Engineer: How does a small helical binder grip a site where strands and loops mix nonpolar side chains, exposed backbone and charges of both signs? The target is a MaoC family dehydratase from Streptomyces, and the minibinder has 79 residues.

The target sequence is: MTPTRVAALIGPGDRIGYEGRWRTVKTAKTDIGAMGGLFVVVTWEEGGIERFRAGDELLLKRPGSA

The starting binder is: SPLTGEELVLEIAAFLAAYIRNTGRDARRMRRIFRRRYPQLSDEEIRRVGQFAIDVARKNPALMARFRRRFRRAARKAQ

Predicted structure:
């Protein structure tokens, strides 16, 4: 079973599976959409920025595993 | 069926916010209660719930207030 983390709870240092690669979270900030929905805006150490719904379950790479 | 990820996060945030307001100073007791209610959360996730609750309360206080009321009712029934 591959572990996940809800986007609202990700933070700096998390290793997230995205677009077929592992990315390292640089920053994660809560954002409120125009319709009042909750989002998280994530920047990656590898570069780039992504926006997730706060409740999205993101693939998490466990520390110390290959 | 279990709560969605968003509903779970908001419920947890409302629980944390309500608990801090009521007891204030015992983070260890809060963590113990929170771990019992949400055993799927890691210590790091519990810390981050606090920050998320602050952010939501700042940016959408009406939404947080709605979830605080819902959570307080559920907590009473669980006793």
């Amino acid at each position: 079973m591959t572990p996940t983390r809800v986007a609202a709870l990700i933070g700096p240092g998390d290793r997230i599976g995205y677009e077929g690669r592992w990315r390292t979270v640089k920053t994660a900030k809560t954002d409120i959409g125009a319709m009042g929905g909750l989002f998280v805006v994530v920047t990656w150490e590898e570069g780039g920025i992504e926006r997730f719904r706060a409740g999205d379950e993101l693939l998490l790479k466990r520390p110390g595993s290959a | 069926s279990p709560l969605t990820g968003e509903e779970l996060v908001l419920e947890i945030a409302a629980f944390l916010a309500a608990y801090i307001r009521n007891t204030g100073r015992d983070a260890r007791r809060m963590r113990r209660i929170f771990r019992r209610r949400y055993p799927q959360l890691s210590d790091e996730e519990i810390r981050r719930v606090g920050q998320f609750a602050i952010d939501v309360a700042r940016k959408n206080p009406a939404l947080m207030a709605r979830f605080r009321r819902r959570f307080r009712r559920a907590a009473r029934k669980a006793q």

Analyst: All structures and binding effects here are predicted by a model, and none is an experimental measurement. Each mutant of the binder is compared with the baseline, the best design so far. Residues belong to the binder unless I mark them as the target's.

Engineer: What does A27L+I46L do?

Analyst: Neither Ala27 in helix 1 nor Ile46 in helix 2 has a steady target contact. Predicted affinity increases, and this mutant becomes the baseline. Neither leucine engages the target steadily either, so contacts don't explain the gain.

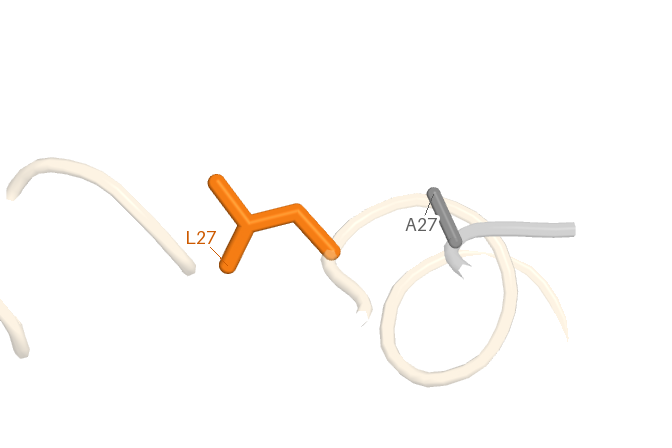
A27L is shown with the old side chain gray and the new one orange; target residues, blue in other close-ups, are too distant to appear. Only one of the repeated predictions is pictured each time, with dashes for its possible hydrogen bonds; a bond that most other predictions lack is treated as absent in the text.

Engineer: And F15E+Y38R+D43R+N60I?

Analyst: Asn60 in helix 2 rests against target Ile32, while Phe15 and Tyr38 in helix 1 and Asp43 in helix 2 have no lasting contact. Predicted affinity increases greatly, and all four replacements are kept. Ile60 only grazes target Ile32, and the other three remain unengaged, but the binder shifts. Tyr19 now meets target Ile32 and Gly36, and Asn22 hydrogen-bonds to the backbone of target Met35, while Gly5, Val9 and Glu45 each lose a contact. The new placement may explain the gain, though this mutant cannot single out a replacement.

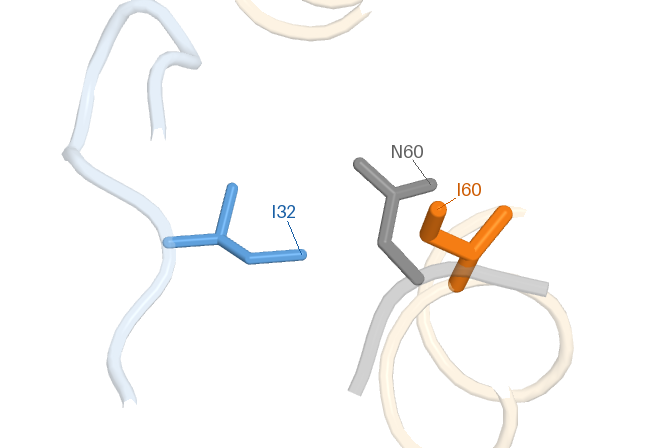
N60I is shown beside target Ile32.

Engineer: What about R31G?

Analyst: Arg31 in helix 1 has no regular partner on the target. Predicted affinity is essentially unchanged, so the baseline stays. Glycine has none either, suggesting that this side chain matters little to binding.

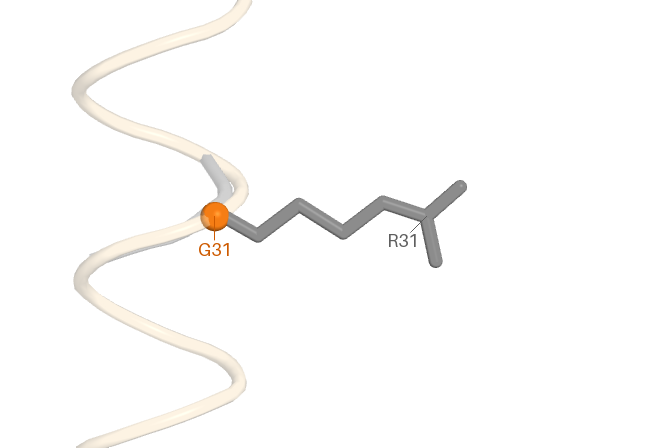
R31G is shown with no target residue near enough to draw.

Engineer: How does E15L+L41Y fare?

Analyst: Glu15 makes no steady contact, and Leu41, in the binder's loop, brushes target Leu9. Predicted affinity holds level, and neither replacement is kept. Leu15 reaches target Met35 and Tyr41 leans on target Leu9, so extra nonpolar contact apparently need not help.

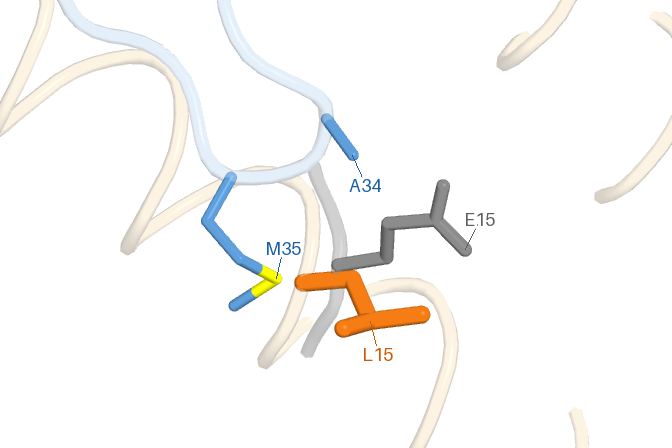
E15L is shown with target Ala34 and Met35.

Engineer: What happens with T23Q+R48H?

Analyst: Thr23 in helix 1 hydrogen-bonds to the backbone of target Gly37. Arg48 in helix 2 forms a salt bridge with target Asp14, bonds to the backbone of target Leu9 and lies against target Leu9 and Gly11, despite the nearby positive charge of target Arg5. Predicted affinity decreases sharply, and the baseline stands. The mutant cannot be placed reliably, so its contacts are unknown. Histidine, shorter and mostly neutral, may be a poor substitute for arginine, but either replacement could contribute.

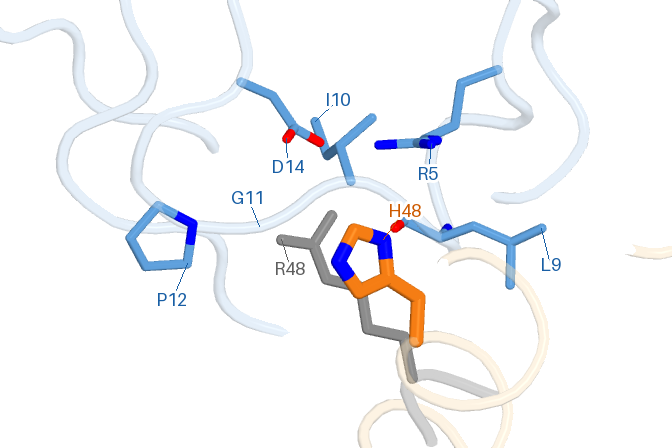
R48H is shown with target residues including Arg5, Leu9 and Asp14.

Engineer: And D26E+R37A, both in helix 1?

Analyst: Asp26 touches target Gly37 and Leu38, bonds to the latter's backbone and pairs with target Arg53. Arg37 hydrogen-bonds to target Thr4 and pairs with target Glu57. Predicted affinity decreases, so both are dropped. The longer Glu26 keeps the salt bridge but loses the backbone bond, and Ala37 reaches neither partner. Thr23 also moves its bonding to target Gly36, and Phe52 leaves target Leu38. Lost polar bonds at either replaced position could be responsible.

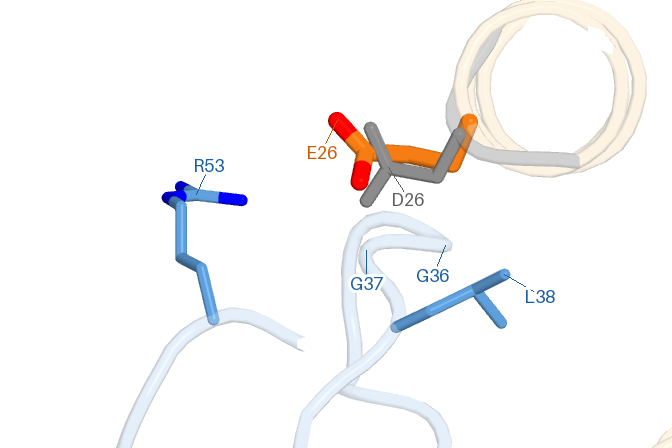
D26E is shown with target Gly36, Gly37, Leu38 and Arg53.

Engineer: What comes of T23Q+R25Y+R48W+K59Y?

Analyst: Thr23 and Arg48 hold the target backbone as described. Arg25 in helix 1 sits near the like charge of target Arg53, and Lys59 in helix 2 runs along target Thr30, Asp31 and Ile32. There is a large decrease in predicted affinity, and nothing is kept. No dependable binding arrangement emerges. Tryptophan cannot reproduce Arg48's salt bridge, which is one possible cause among several.

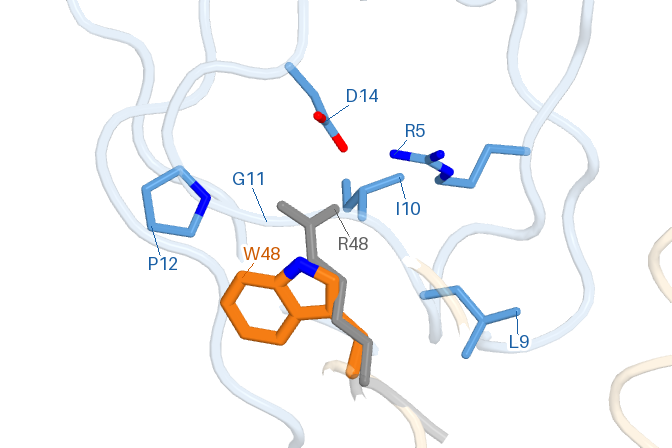
R48W is shown with target residues including Leu9, Gly11 and Asp14.

Engineer: How about E45D+R48L?

Analyst: Glu45 in helix 2 lies against target Arg5 and forms a salt bridge with it, one turn from Arg48 and its bridge to target Asp14. Predicted affinity decreases steeply, leaving the baseline in place. Asp45 retains its bridge, but Leu48 only skims target Arg5 and Leu9. Losing arginine's polar bonds is the likelier cause, though it isn't isolated.

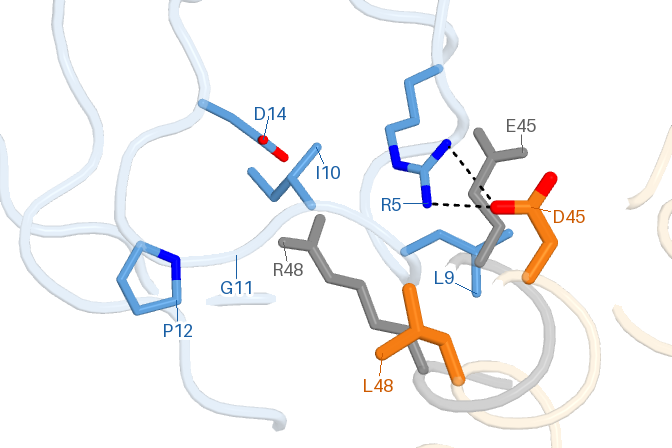
E45D+R48L is shown with target residues including Arg5, Leu9 and Asp14.

Engineer: What does L41F do?

Analyst: Leu41 has only a glancing contact with target Leu9. Predicted affinity stays about the same, and leucine remains. Phe41 meets target Leu9 more fully while Phe52 loses target Leu38, so the changes may offset each other.

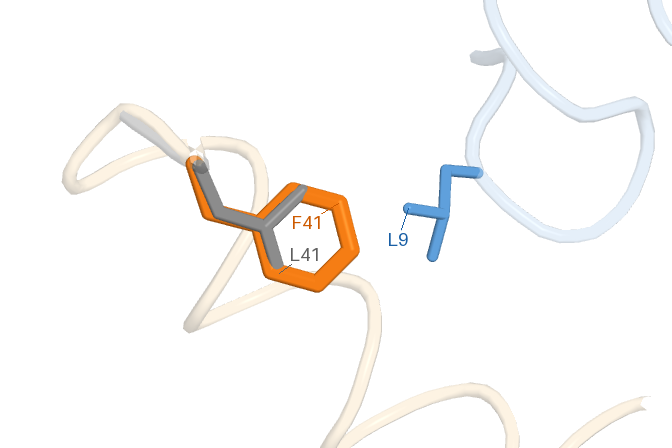
L41F is shown beside target Leu9.

Engineer: And D26I+R48K+F52I+D55S?

Analyst: Asp26 and Arg48 each supply a salt bridge and a backbone bond. In helix 2, Phe52 nestles among target Ala8, Thr30, Leu38 and Ala54, and Asp55 touches target Thr30. Predicted affinity decreases greatly, and the mutant is set aside. Its placement is too uncertain for contacts to be read. Keeping a positive charge at position 48 is insufficient in this combination, which may disturb several anchors at once.

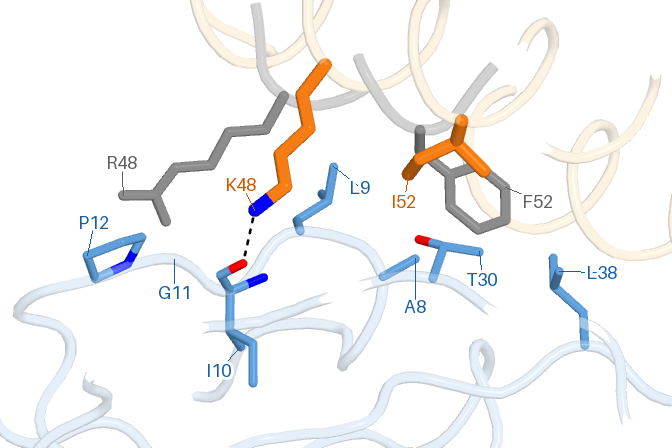
R48K+F52I is shown with target residues including Ala8, Leu9, Thr30 and Leu38.

Engineer: What about R48D?

Analyst: Arg48 links the backbone of target Leu9 with the side chain of target Asp14. This replacement alone brings a large decrease in predicted affinity, so arginine stays. Asp48 scarcely reaches target Leu9, both polar bonds vanish, and Glu45 no longer lies snugly against target Arg5. A short acid probably cannot span the gap and may repel target Asp14.

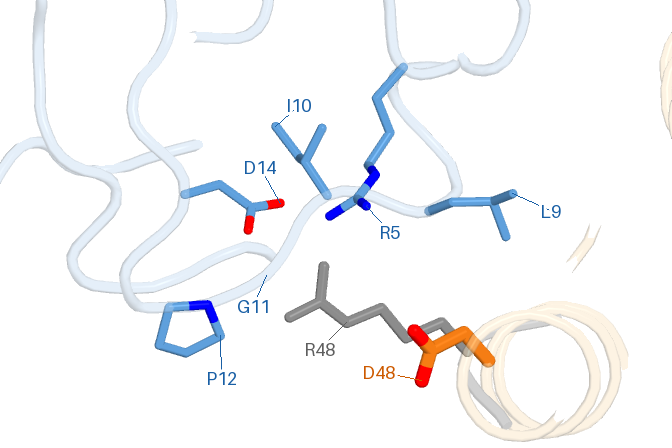
R48D is shown with target residues including Arg5, Leu9 and Asp14.

Engineer: How does Y19M+R29Q+F34M+D55S compare?

Analyst: In helix 1, Tyr19 covers target Ile32, Met35 and Gly36, Arg29 meets target Gly55, and Phe34 meets target Leu9. Asp55 adjoins target Thr30. Predicted affinity is little changed, and the baseline holds. Met19 keeps only target Gly36, Gln29 disengages, Met34 retains target Leu9 and Ser55 hydrogen-bonds to target Thr30. New contacts from Asn22 and Glu45 may help balance the losses.

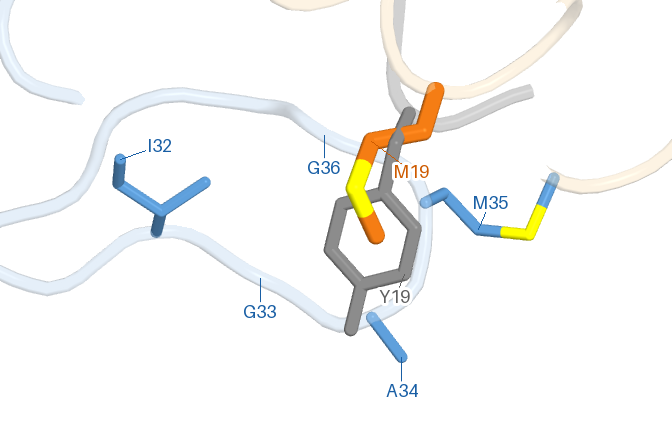
Y19M is shown with target Ile32 through Gly36.

Engineer: What happens with A18Q+M30A+R37I+K59F?

Analyst: In helix 1, Ala18 grazes target Met35, Met30 covers target Ala54 and Gly55, and Arg37 bonds to target Thr4 and Glu57. Lys59 spans target Thr30 through Ile32. Predicted affinity decreases, and none is retained. Gln18 settles against target Met35, but Ala30 loses contact, Ile37 merely brushes target Leu9, and Phe59 misses target Ile32. Both mutants lacking Arg37 fare worse, which suggests a role for its polar bonds without proving it.

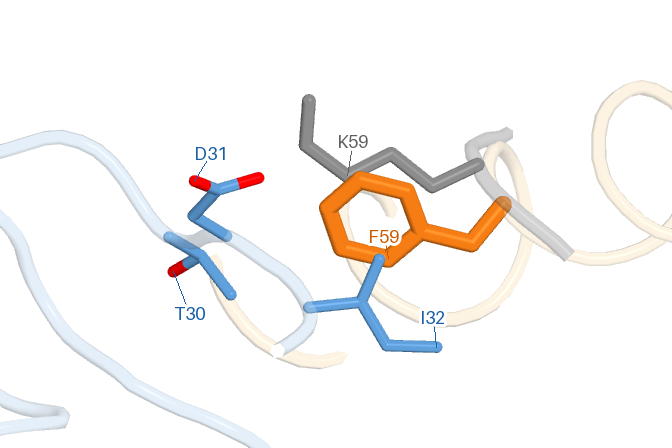
K59F is shown with target Thr30, Asp31 and Ile32.

Engineer: And V49Y?

Analyst: Val49 in helix 2 sits against target Leu9. There is no clear change in predicted affinity, so valine stays. Tyrosine keeps that contact, while gains at Arg48 and Asp55 accompany losses at Met30 and Phe34. The ring seems to fit without net benefit.

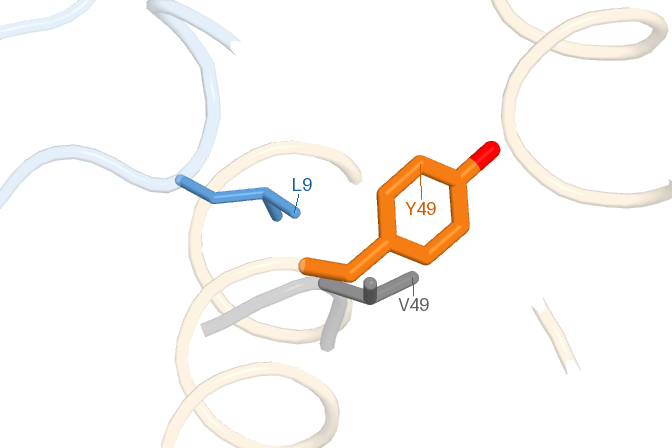
V49Y is shown beside target Leu9.

Engineer: What of L27M+E45A+F52L+K59H?

Analyst: In this baseline Leu27 touches target Leu38, and Glu45 pairs with target Arg5. Phe52 covers target Ala8, Thr30, Leu38 and Ala54, and Lys59 follows target Thr30 through Ile32. Predicted affinity decreases sharply, and the mutant is discarded. Met27 preserves its contact, but Ala45 loses the salt bridge, Leu52 reaches only target Thr30, and His59 only target Ile32. The missing bridge and aromatic ring are plausible causes that cannot be separated here.

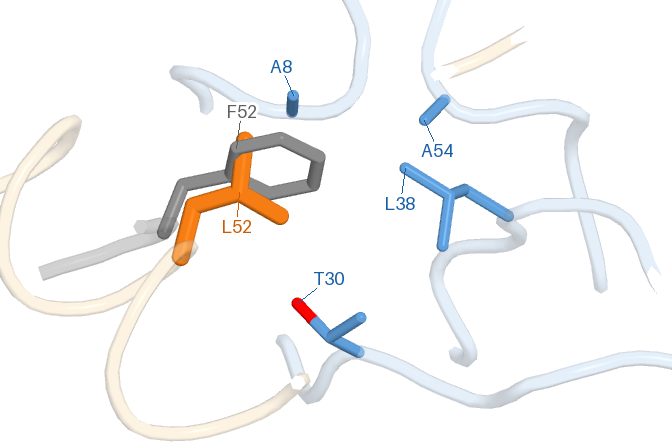
F52L is shown with target Ala8, Thr30, Leu38 and Ala54.

Engineer: What does I60Q do?

Analyst: Ile60 makes only light contact with target Ile32. Predicted affinity decreases greatly, so isoleucine is retained. Gln60 actually touches target Ile32 more, but the binder shifts. Tyr19 loses target Ile32 and Gly36, and Asn22 loses its bond to target Met35. These same contacts appear with the mutant containing N60I, so isoleucine probably favors an overall placement that polar asparagine and glutamine do not.

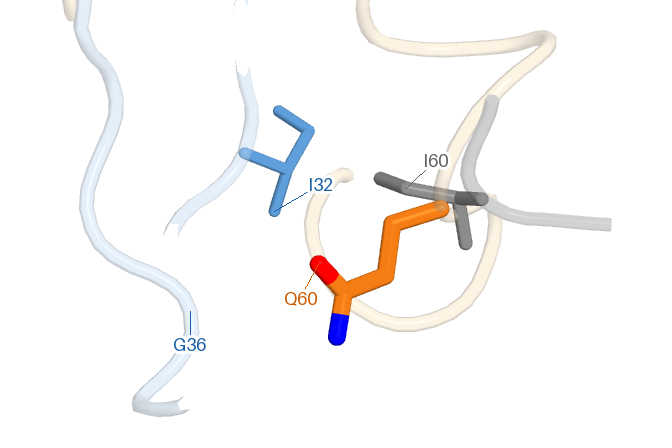
I60Q is shown with target Ile32 and Gly36.

Engineer: How about L63D?

Analyst: Leu63 in helix 2 has no persistent target contact. Predicted affinity increases, making this the baseline. Asp63 just brushes target Ile32, while Thr23 and Ile60 close against that residue and Val56 leaves target Leu38. The benefit may be indirect, through a closer fit around target Ile32.

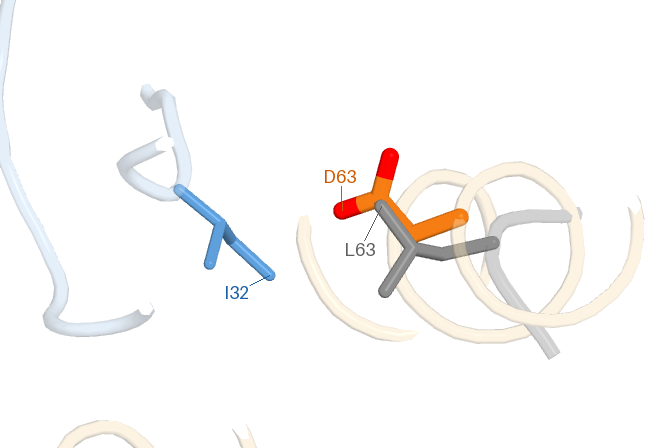
L63D is shown beside target Ile32.

Engineer: And L10E+N22R?

Analyst: In helix 1, Leu10 has no steady partner, while Asn22 bonds to the backbone of target Met35 and touches target Gly36. Predicted affinity remains similar, and neither is adopted. Glu10 stays unengaged, and Arg22 keeps both interactions while adding contact with target Met35. Either side chain at position 22 can apparently supply the hydrogen bond.

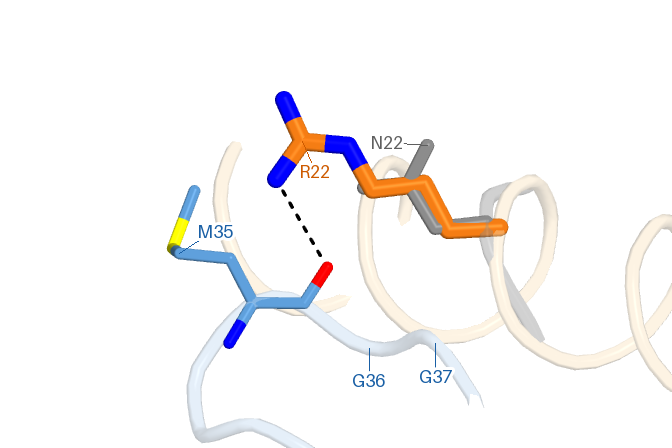
N22R is shown with target Met35, Gly36 and Gly37.

Engineer: What about D55N?

Analyst: Asp55 rests on target Thr30. Predicted affinity is effectively unchanged, and the baseline stays. Asn55 adds a hydrogen bond to that threonine, and Val56 regains target Leu38. The new bond may do little more than replace one with water.

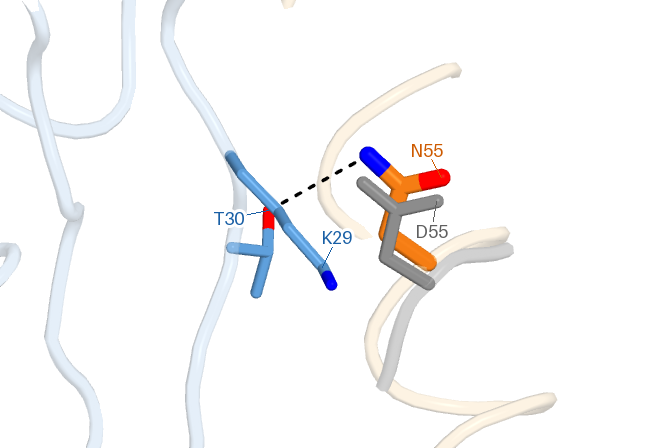
D55N is shown with target Lys29 and Thr30.

Engineer: Which design is best overall?

Analyst: It carries F15E+A27L+Y38R+D43R+I46L+N60I+L63D, with a confidently modelled interface and predicted affinity far above the start.

Its sequence is: SPLTGEELVLEIAAELAAYIRNTGRDLRRMRRIFRRRRPQLSREELRRVGQFAIDVARKIPADMARFRRRFRRAARKAQ

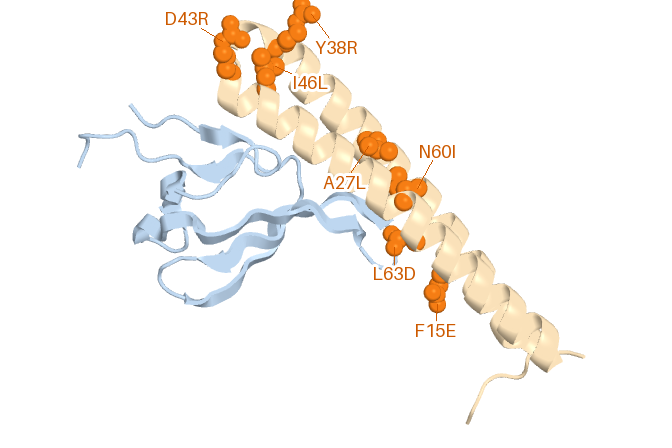
The final complex is shown with the target pale blue, the binder pale orange and side chains that differ from the start as orange spheres.

Engineer: So what does this target want from a binder?

Analyst: The predictions favor arginine at position 48, reaching both target Asp14 and the backbone of target Leu9, and nonpolar isoleucine at 60, which appears to set the binder's placement. They also prefer aspartate to leucine at 63. Single replacements support all three.

With less certainty, because the replacements come in groups, they favor an aromatic Phe52 and a long nonpolar Met30 over the patch around target Ala54. They likewise favor complementary charges: Asp26 for target Arg53, Arg37 for target Glu57 and Glu45 for target Arg5. Hydrogen-bond donors at 22 and 23 meet the target's exposed backbone, while Tyr19, Thr23, Lys59 and Ile60 gather around target Ile32.

The predictions argue against an acid at 48, glutamine at 60, and combinations that remove salt bridges. Larger rings at 41 or 49 bring no clear predicted gain, so preserving the polar anchors and the binder's placement looks more useful than simply adding contact.